# A helical minibinder on a putative pre-16S rRNA nuclease

The surface that the binder covered on the putative pre-16S rRNA nuclease of Pseudomonas fluorescens was built from strands and neighbouring helices and loops, with charged side chains lying beside nonpolar ones.

Target sequence: MALRLILGFDYGTKQIGVAVGQVITGQARELCTLKAQNGVPDWNQVEALIKEWKPDAVVVGLPLNMDGTPSEMCARAEKFARRLNGRFNLPFYTHDERLTTFEAKGERLVRGGQKGSYRDNPVDAIAAALLLQGWLDENTALFES

Starting binder, 63 residues: SEALKRIINILNKASSIFYATMNDLAYELEDEELSDEVISFTEKTHRKMLKFIFSLAEELAAQ

Here is the predicted structure of the unmutated complex.
Amino acid sequence: MALRLILGFDYGTKQIGVAVGQVITGQARELCTLKAQNGVPDWNQVEALIKEWKPDAVVVGLPLNMDGTPSEMCARAEKFARRLNGRFNLPFYTHDERLTTFEAKGERLVRGGQKGSYRDNPVDAIAAALLLQGWLDENTALFES
Amino acid sequence: SEALKRIINILNKASSIFYATMNDLAYELEDEELSDEVISFTEKTHRKMLKFIFSLAEELAAQ
């Protein structure tokens, strides 16, 4: 099955950022934020997004430590990816969030206005868009027909 | 068409600015209930804008 549209997730225990990527444009776009309780989203909301957008795959960010070792959050993010796969029968990929470029960080600051909230990162959907954009840029071979 | 490609690029940029600006303004509000309403409105409106933009991009590819 050719990849056309992909959902990306910036996984967190209180909030999960969601982005949507369109293969034909190569562009990832911030979509929404889902609330979570101790890492568990409302799975009905996740299902609604999947039914609405009909993605061909999902990408989940891996929050590695700066030295490249897995954080505790990496295990939770990988479990979330496996649950997306199991619940919705979608292939999943993970993406190392440390590989976000300076350009992507600068784009977040522009999108977030003059003083984005640093304590809370109120636009987790933008973080999801940055990781999904990185994944799209690095995995173009998967889009060849 | 080249005009359609340029319009899609402009729409993508405008929708990103809309989303970021509305959320920034919502987080500056002291009224938490109003802030939540603005965030919810922003997400619903943004979602509709993305569907429209993605539809235009697919239309271009079909040509």

Helix 1 of the binder ran past target R29 and E30 toward P122. Helix 2 stretched from target C32, past E52 and W53, to Q22 and I24. All structures and effects described here came from computation, and none was measured in an experiment. Each design was made from the running best and compared with it, beginning with the starting binder.

## Helix 1 beside target E30 and P122

The edit Y19F left the modelled interface about as good as before. Both rings rested against target E30, which suggested that the tyrosine hydroxyl contributed little. The starting binder remained the running best.

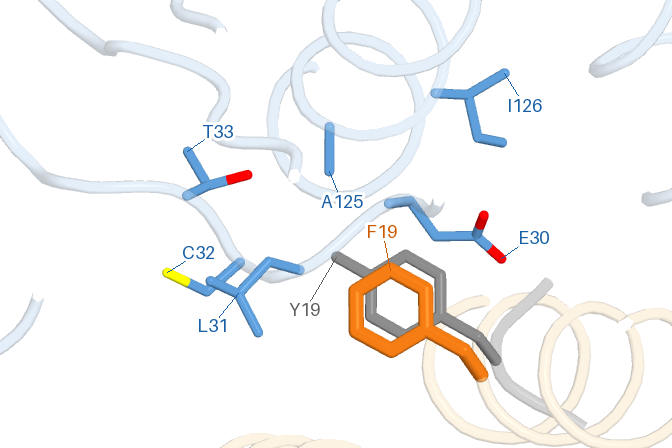
Binder edit Y19F, with the old side chain in gray, the new one in orange and target residues, including E30, L31 and A125, in blue. Only one of the repeated predictions is pictured each time, with dashes for its possible hydrogen bonds; the text goes by what most predictions agree on, which may be fewer bonds.

With N23T, the modelled interface improved, and this design became the running best. Binder N23 had made no lasting contact, whereas threonine lay against target P122, its methyl group plausibly suiting the nonpolar proline ring. The gain came despite losses elsewhere: binder N12 gave up its backbone hydrogen bond to target R29, binder S16 its hydrogen bond to target E30, and binder Y27 its contact with P122.

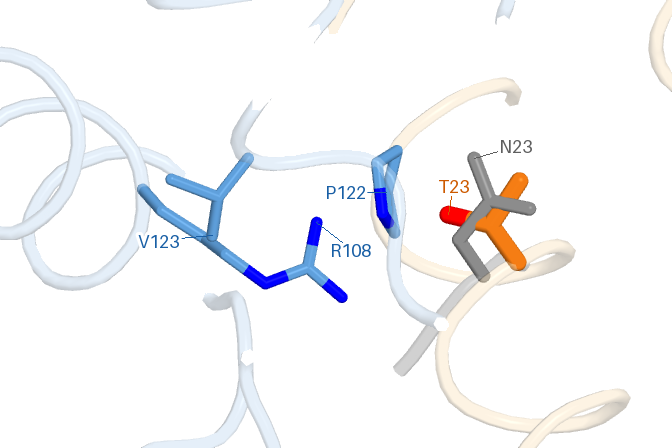
N23T with target R108, P122 and V123.

Together, T23L and D24S were predicted to weaken binding and were not kept. Leucine still reached target P122, and the contacts lost in the preceding design returned. However, binder Y19 no longer met P122, and serine lacked the faint contact of binder D24 with target G113. The larger leucine may have displaced Y19, but either edit could have been responsible.

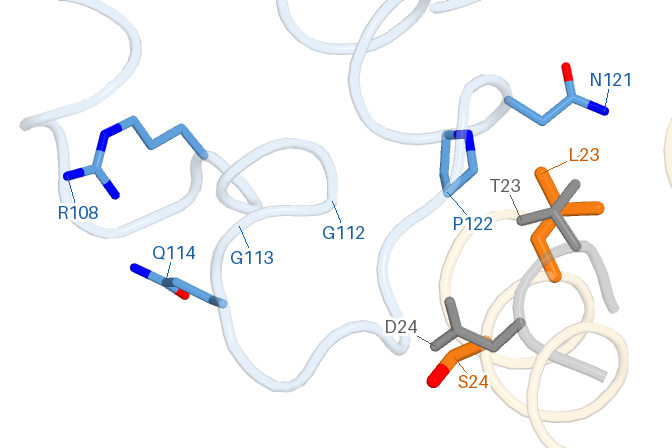
T23L and D24S with target G113, N121, P122 and nearby residues.

Pairing D24S with E28S also had a negative predicted effect. The binder's acidic side chains had only grazed target G113 and Q114, and neither serine found a regular partner. Binder Y19 again parted from target P122. Suspicion fell on D24S, shared by both discarded pairs, although it was never tested alone.

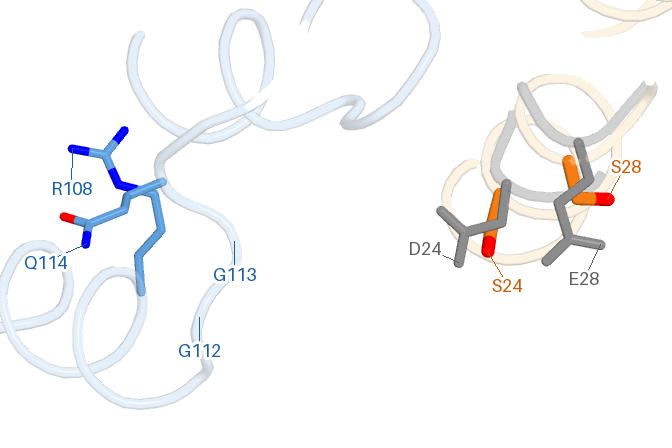
D24S and E28S with target R108, G112, G113 and Q114.

After A20Y, the modelled interface deteriorated sharply. Alanine had just brushed target R111, while tyrosine pressed against target E30, R111 and I126 and hydrogen-bonded to E30. Meanwhile, binder Y19 lost its own contact with E30. The new ring probably gained its contacts by crowding an existing fit, and alanine was retained.

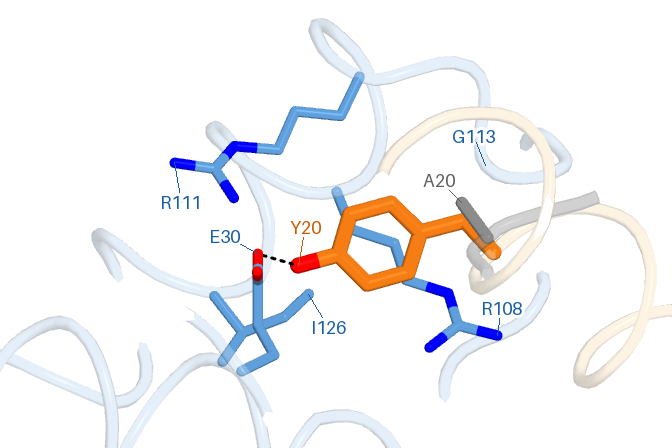
A20Y among target residues including E30, R111 and I126.

Y19F, now tried with T23 in place, again had an essentially neutral predicted effect and was not adopted. Phenylalanine kept the contacts with target E30 and A125 but not P122, and binder H46 drew away from target L31. These peripheral contacts apparently mattered little here.

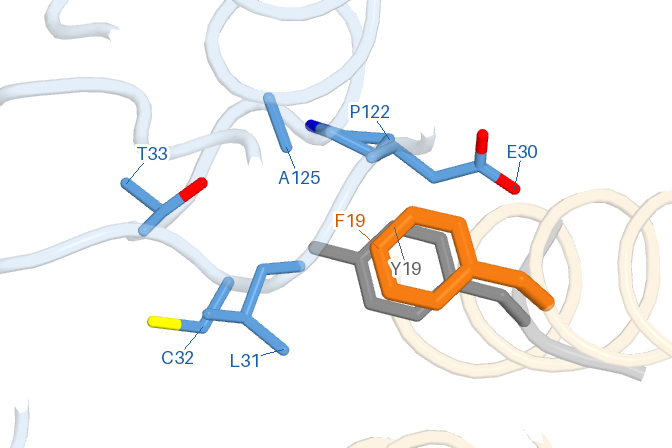
Y19F with target E30, L31, P122, A125 and their neighbours.

## The flanks and the middle of the interface

R47S, in helix 2, was predicted to strengthen binding and joined N23T in the running best. Arginine had lain along target E52 and W53 and formed a salt bridge with E52. Serine simply hydrogen-bonded to E52, and binder Y19 lost touch with target P122. The contacts alone did not explain the gain, though a short side chain may have engaged E52 without the cost of fitting in a long, flexible one.

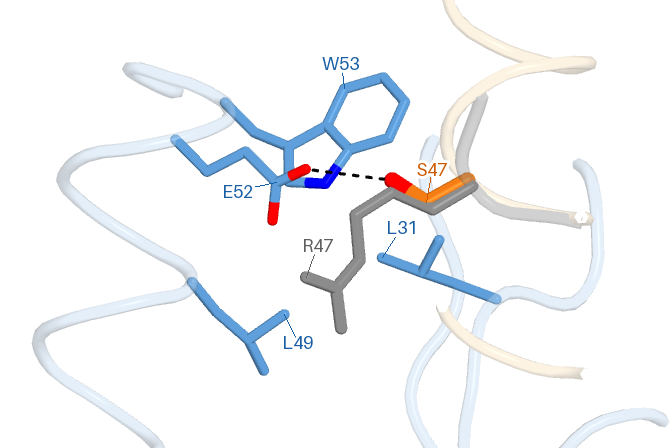
R47S with target L31, L49, E52 and W53.

The combination of Y27H and E58T made the modelled interaction neither appreciably stronger nor weaker. In helix 1, the ring at position 27 moved from target N121 to R119. In helix 2, a salt bridge to target R4 gave way to a hydrogen bond to target Q22. Binder Y19 and L50 picked up contacts with target P122 and L31, respectively. The exchanges may have balanced out, and neither edit was carried forward.

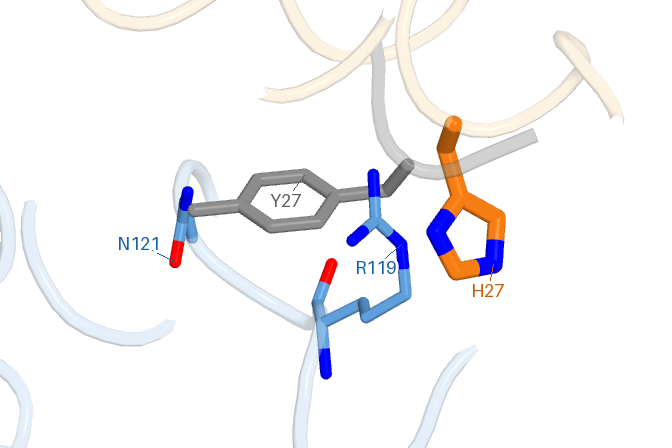
Y27H with target R119 and N121.

For S16D with L50Q, the predicted effect was strongly negative. The binder could no longer be placed reliably on the target, so no new contacts could be read. Binder S16 had lightly touched target R29 and E30, and binder L50 had nestled against target R29 and W53. Aspartate might have been repelled by E30, and glutamine might have spoiled a nonpolar contact, but the design could not separate these possibilities.

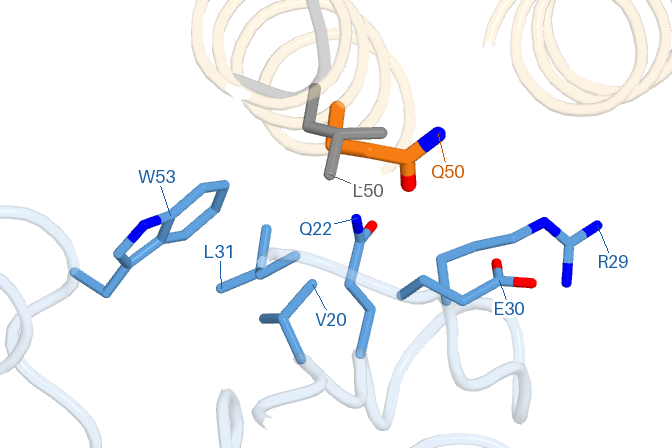
L50Q with target R29, W53 and surrounding residues.

## Helix 2 along the target's strands

The modelled interaction became much weaker with F54S. Phenylalanine had sat among target L5, V20, Q22 and W53, with a backbone hydrogen bond to Q22. Serine still hydrogen-bonded to Q22 but left this largely hydrophobic patch uncovered, the likely cause of the decline. A new contact between binder L50 and target L31 did not compensate, and F54 stayed.

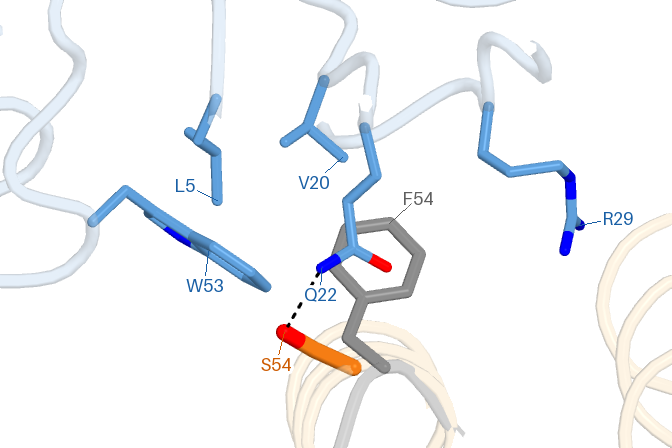
F54S with target L5, V20, Q22, R29 and W53.

A57S made little difference to predicted binding and was set aside. Like alanine, serine only skimmed target Q22 and T25. Its hydroxyl was perhaps held too close to the helix to reach a partner.

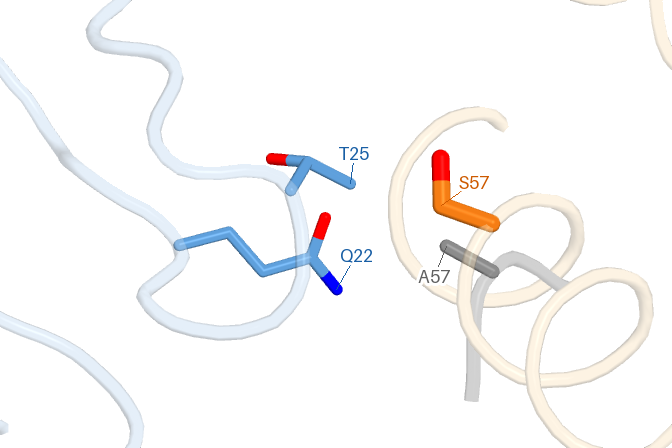
A57S with target Q22 and T25.

Near the binder's C terminus, A61I left the modelled interaction about as strong as before. Alanine had already met target I24, and isoleucine extended the contact to T25. Extra nonpolar surface at this edge seemed to offer little, so the running best kept alanine.

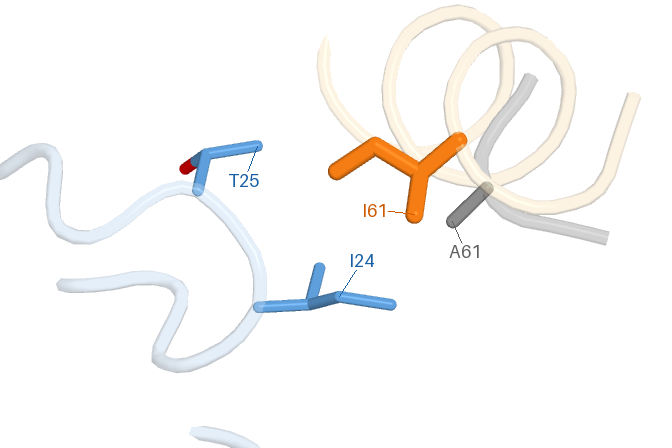
A61I with target I24 and T25.

The charge reversal E43K had no appreciable predicted effect and was not retained. Lysine, like glutamate, leaned on target C32 and hydrogen-bonded to the backbone of target T33. Binder S16 regained its hydrogen bond to target E30, and binder Y19 its contact with target P122. A long side chain with a polar tip appeared to serve at position 43 with either charge.

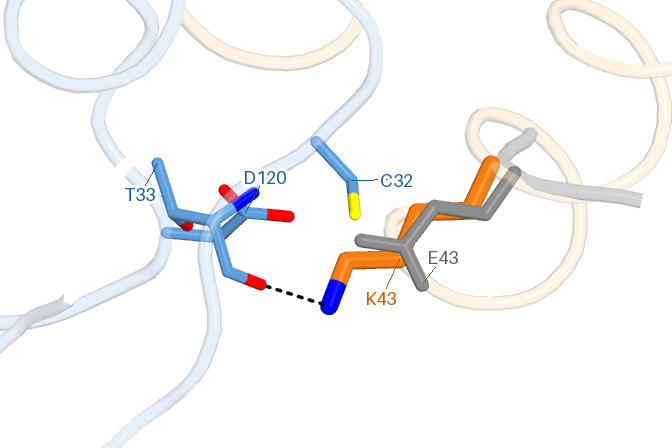
E43K with target C32, T33 and D120.

## Both helices around target Q22, R29 and E30

When Y19F was combined with A57N, the modelled interaction got stronger, and both edits entered the running best. Binder F19 added target L31 to its contacts with E30 and A125. Asparagine achieved what alanine and serine had not, hydrogen-bonding to target Q22 and resting on T25. Contact with target I24 passed from binder A61 to E58. Because Y19F alone had twice been neutral, A57N was the likelier contributor, but neither edit was isolated in this background.

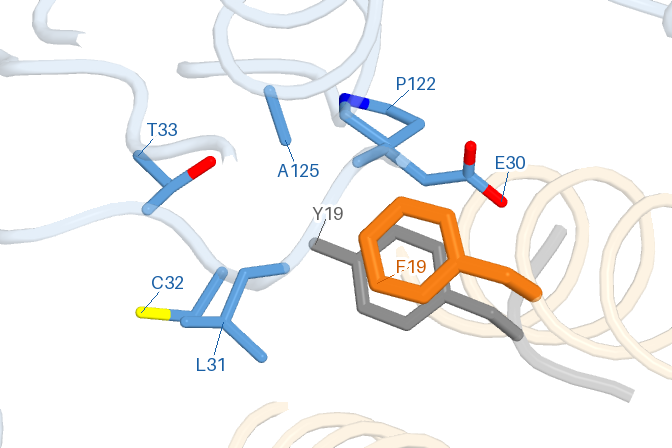
Y19F with target E30, L31, C32, A125 and nearby residues.

H46R, in the middle of helix 2, was predicted to weaken binding greatly. Histidine had fitted against target E30 and hydrogen-bonded to its backbone. Arginine kept that bond and added a salt bridge, but the close packing disappeared, as did the hydrogen bond from binder S15 to target R29. Complementary charge apparently could not replace the fit of the compact ring, which was retained.

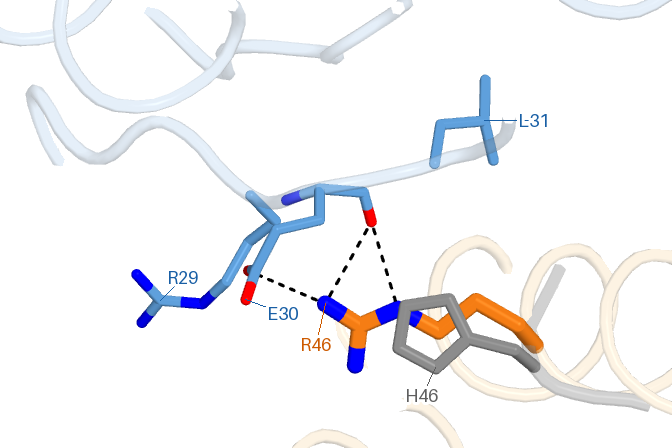
H46R with target R29, E30 and L31.

The modelled interface deteriorated markedly with N57W. Tryptophan still touched target T25 but lost the hydrogen bond to Q22, and binder E58 came away from target I24. Taken with alanine and serine, this suggested that the site favoured a modest polar side chain long enough to reach Q22 and accommodated a bulky ring poorly.

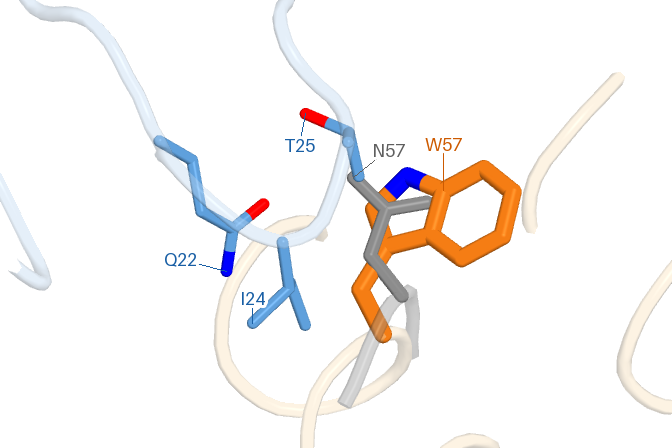
N57W with target Q22, I24 and T25.

In helix 1, S15E had a large negative predicted effect. The hydrogen bond to target R29 became a salt bridge, but binder F19 lost target L31 and A125, and binder D36 lost its salt bridge to target K35. Binder H46, F54 and A61 gained contacts with target L31, R29 and I24, respectively. Such scattered changes suggested that the longer side chain had shifted the whole binder, and the edit was dropped.

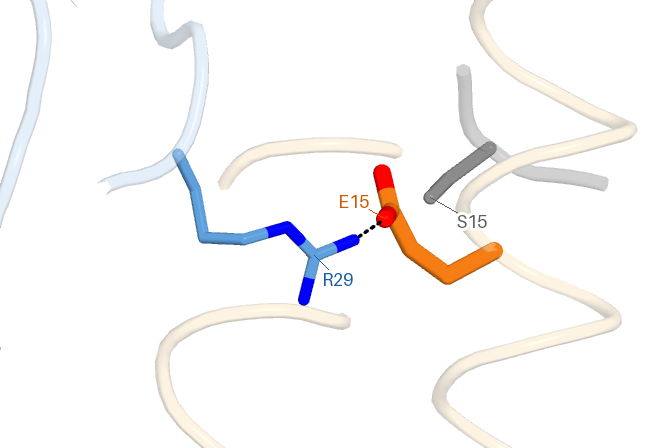
S15E with target R29.

S35D and F54Y, both in helix 2, together made the modelled interaction far weaker. Aspartate lost the fleeting contact of serine with target R119. Tyrosine preserved the contacts of phenylalanine and added a hydrogen bond to the backbone of target V20, while target L31 exchanged binder F19 for H46. Burying a hydroxyl may have cost more than the bond returned, but S35D could also have been responsible. Neither was kept.

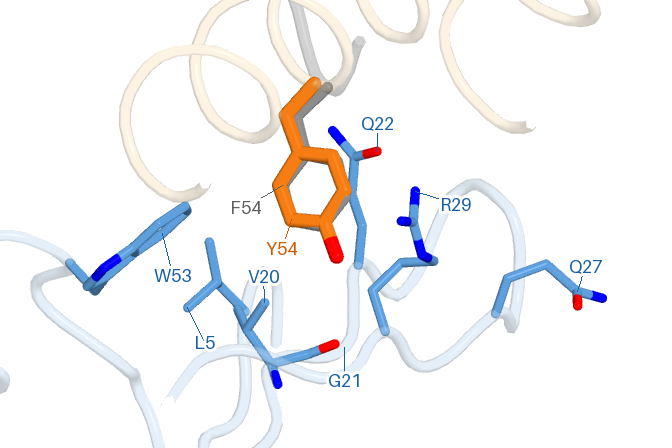
F54Y among target residues including L5, V20, Q22 and W53.

S15Y was predicted to weaken binding substantially. The ring lay against target R29 in place of serine's hydrogen bond. As with glutamate, binder F19 left target L31 and A125, and the salt bridge from binder D36 to target K35 broke. New contacts of binder N57 with target Q22 and binder A61 with target I24 did not offset this. The same losses from chemically different replacements pointed to size as the problem.

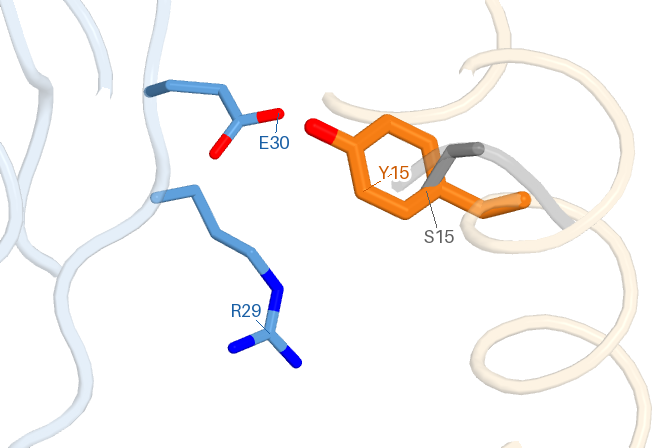
S15Y with target R29 and E30.

## The interface as a whole

The best design overall carried Y19F, N23T, R47S and A57N. Its modelled interface was greatly improved over the start and was predicted with confidence.

Final sequence: SEALKRIINILNKASSIFFATMTDLAYELEDEELSDEVISFTEKTHSKMLKFIFSLNEELAAQ

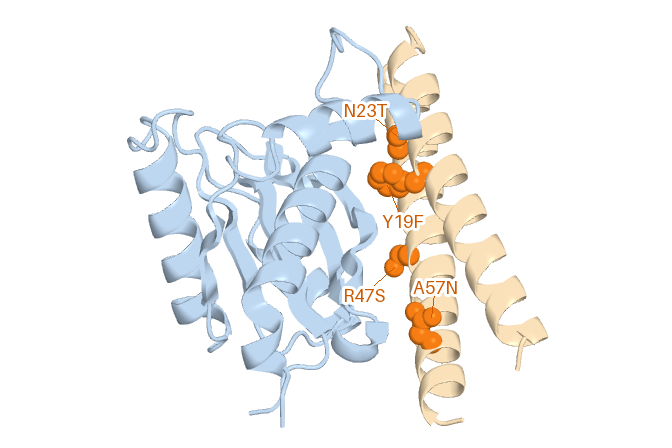
The final complex, with the target in pale blue, the binder in pale orange and the side chains that differ from the start as orange spheres.

The predictions favoured a binder anchored through helix 2, with phenylalanine at position 54 covering target L5, V20, Q22 and W53, and a compact histidine at 46 bonded to the backbone of target E30. Between them, binder L50 lay on target R29 and binder K51 paired with target E52, although neither was tested alone. Modest polar side chains suited the adjoining sites: serine at 47 for target E52 and, probably, asparagine at 57 for target Q22.

On helix 1, they favoured a small hydrogen-bonding residue at 15 facing target R29, an aromatic ring at 19 against target E30, and a small residue at 20. Threonine was preferred to asparagine at 23, although its contact with target P122 was not among the steady ones in the final complex. Binder positions 43 and 61 tolerated the replacements tried.

The changes to avoid, by these predictions, were removing the ring at binder position 54 and placing long or bulky side chains at 15, 20, 46 or 57, even where they offered a new salt bridge or hydrogen bond. Less certainly, since the edits came in pairs, the predictions also disfavoured an acid at 16, a polar residue at 50, tyrosine at 54 and the loss of aspartate at 24.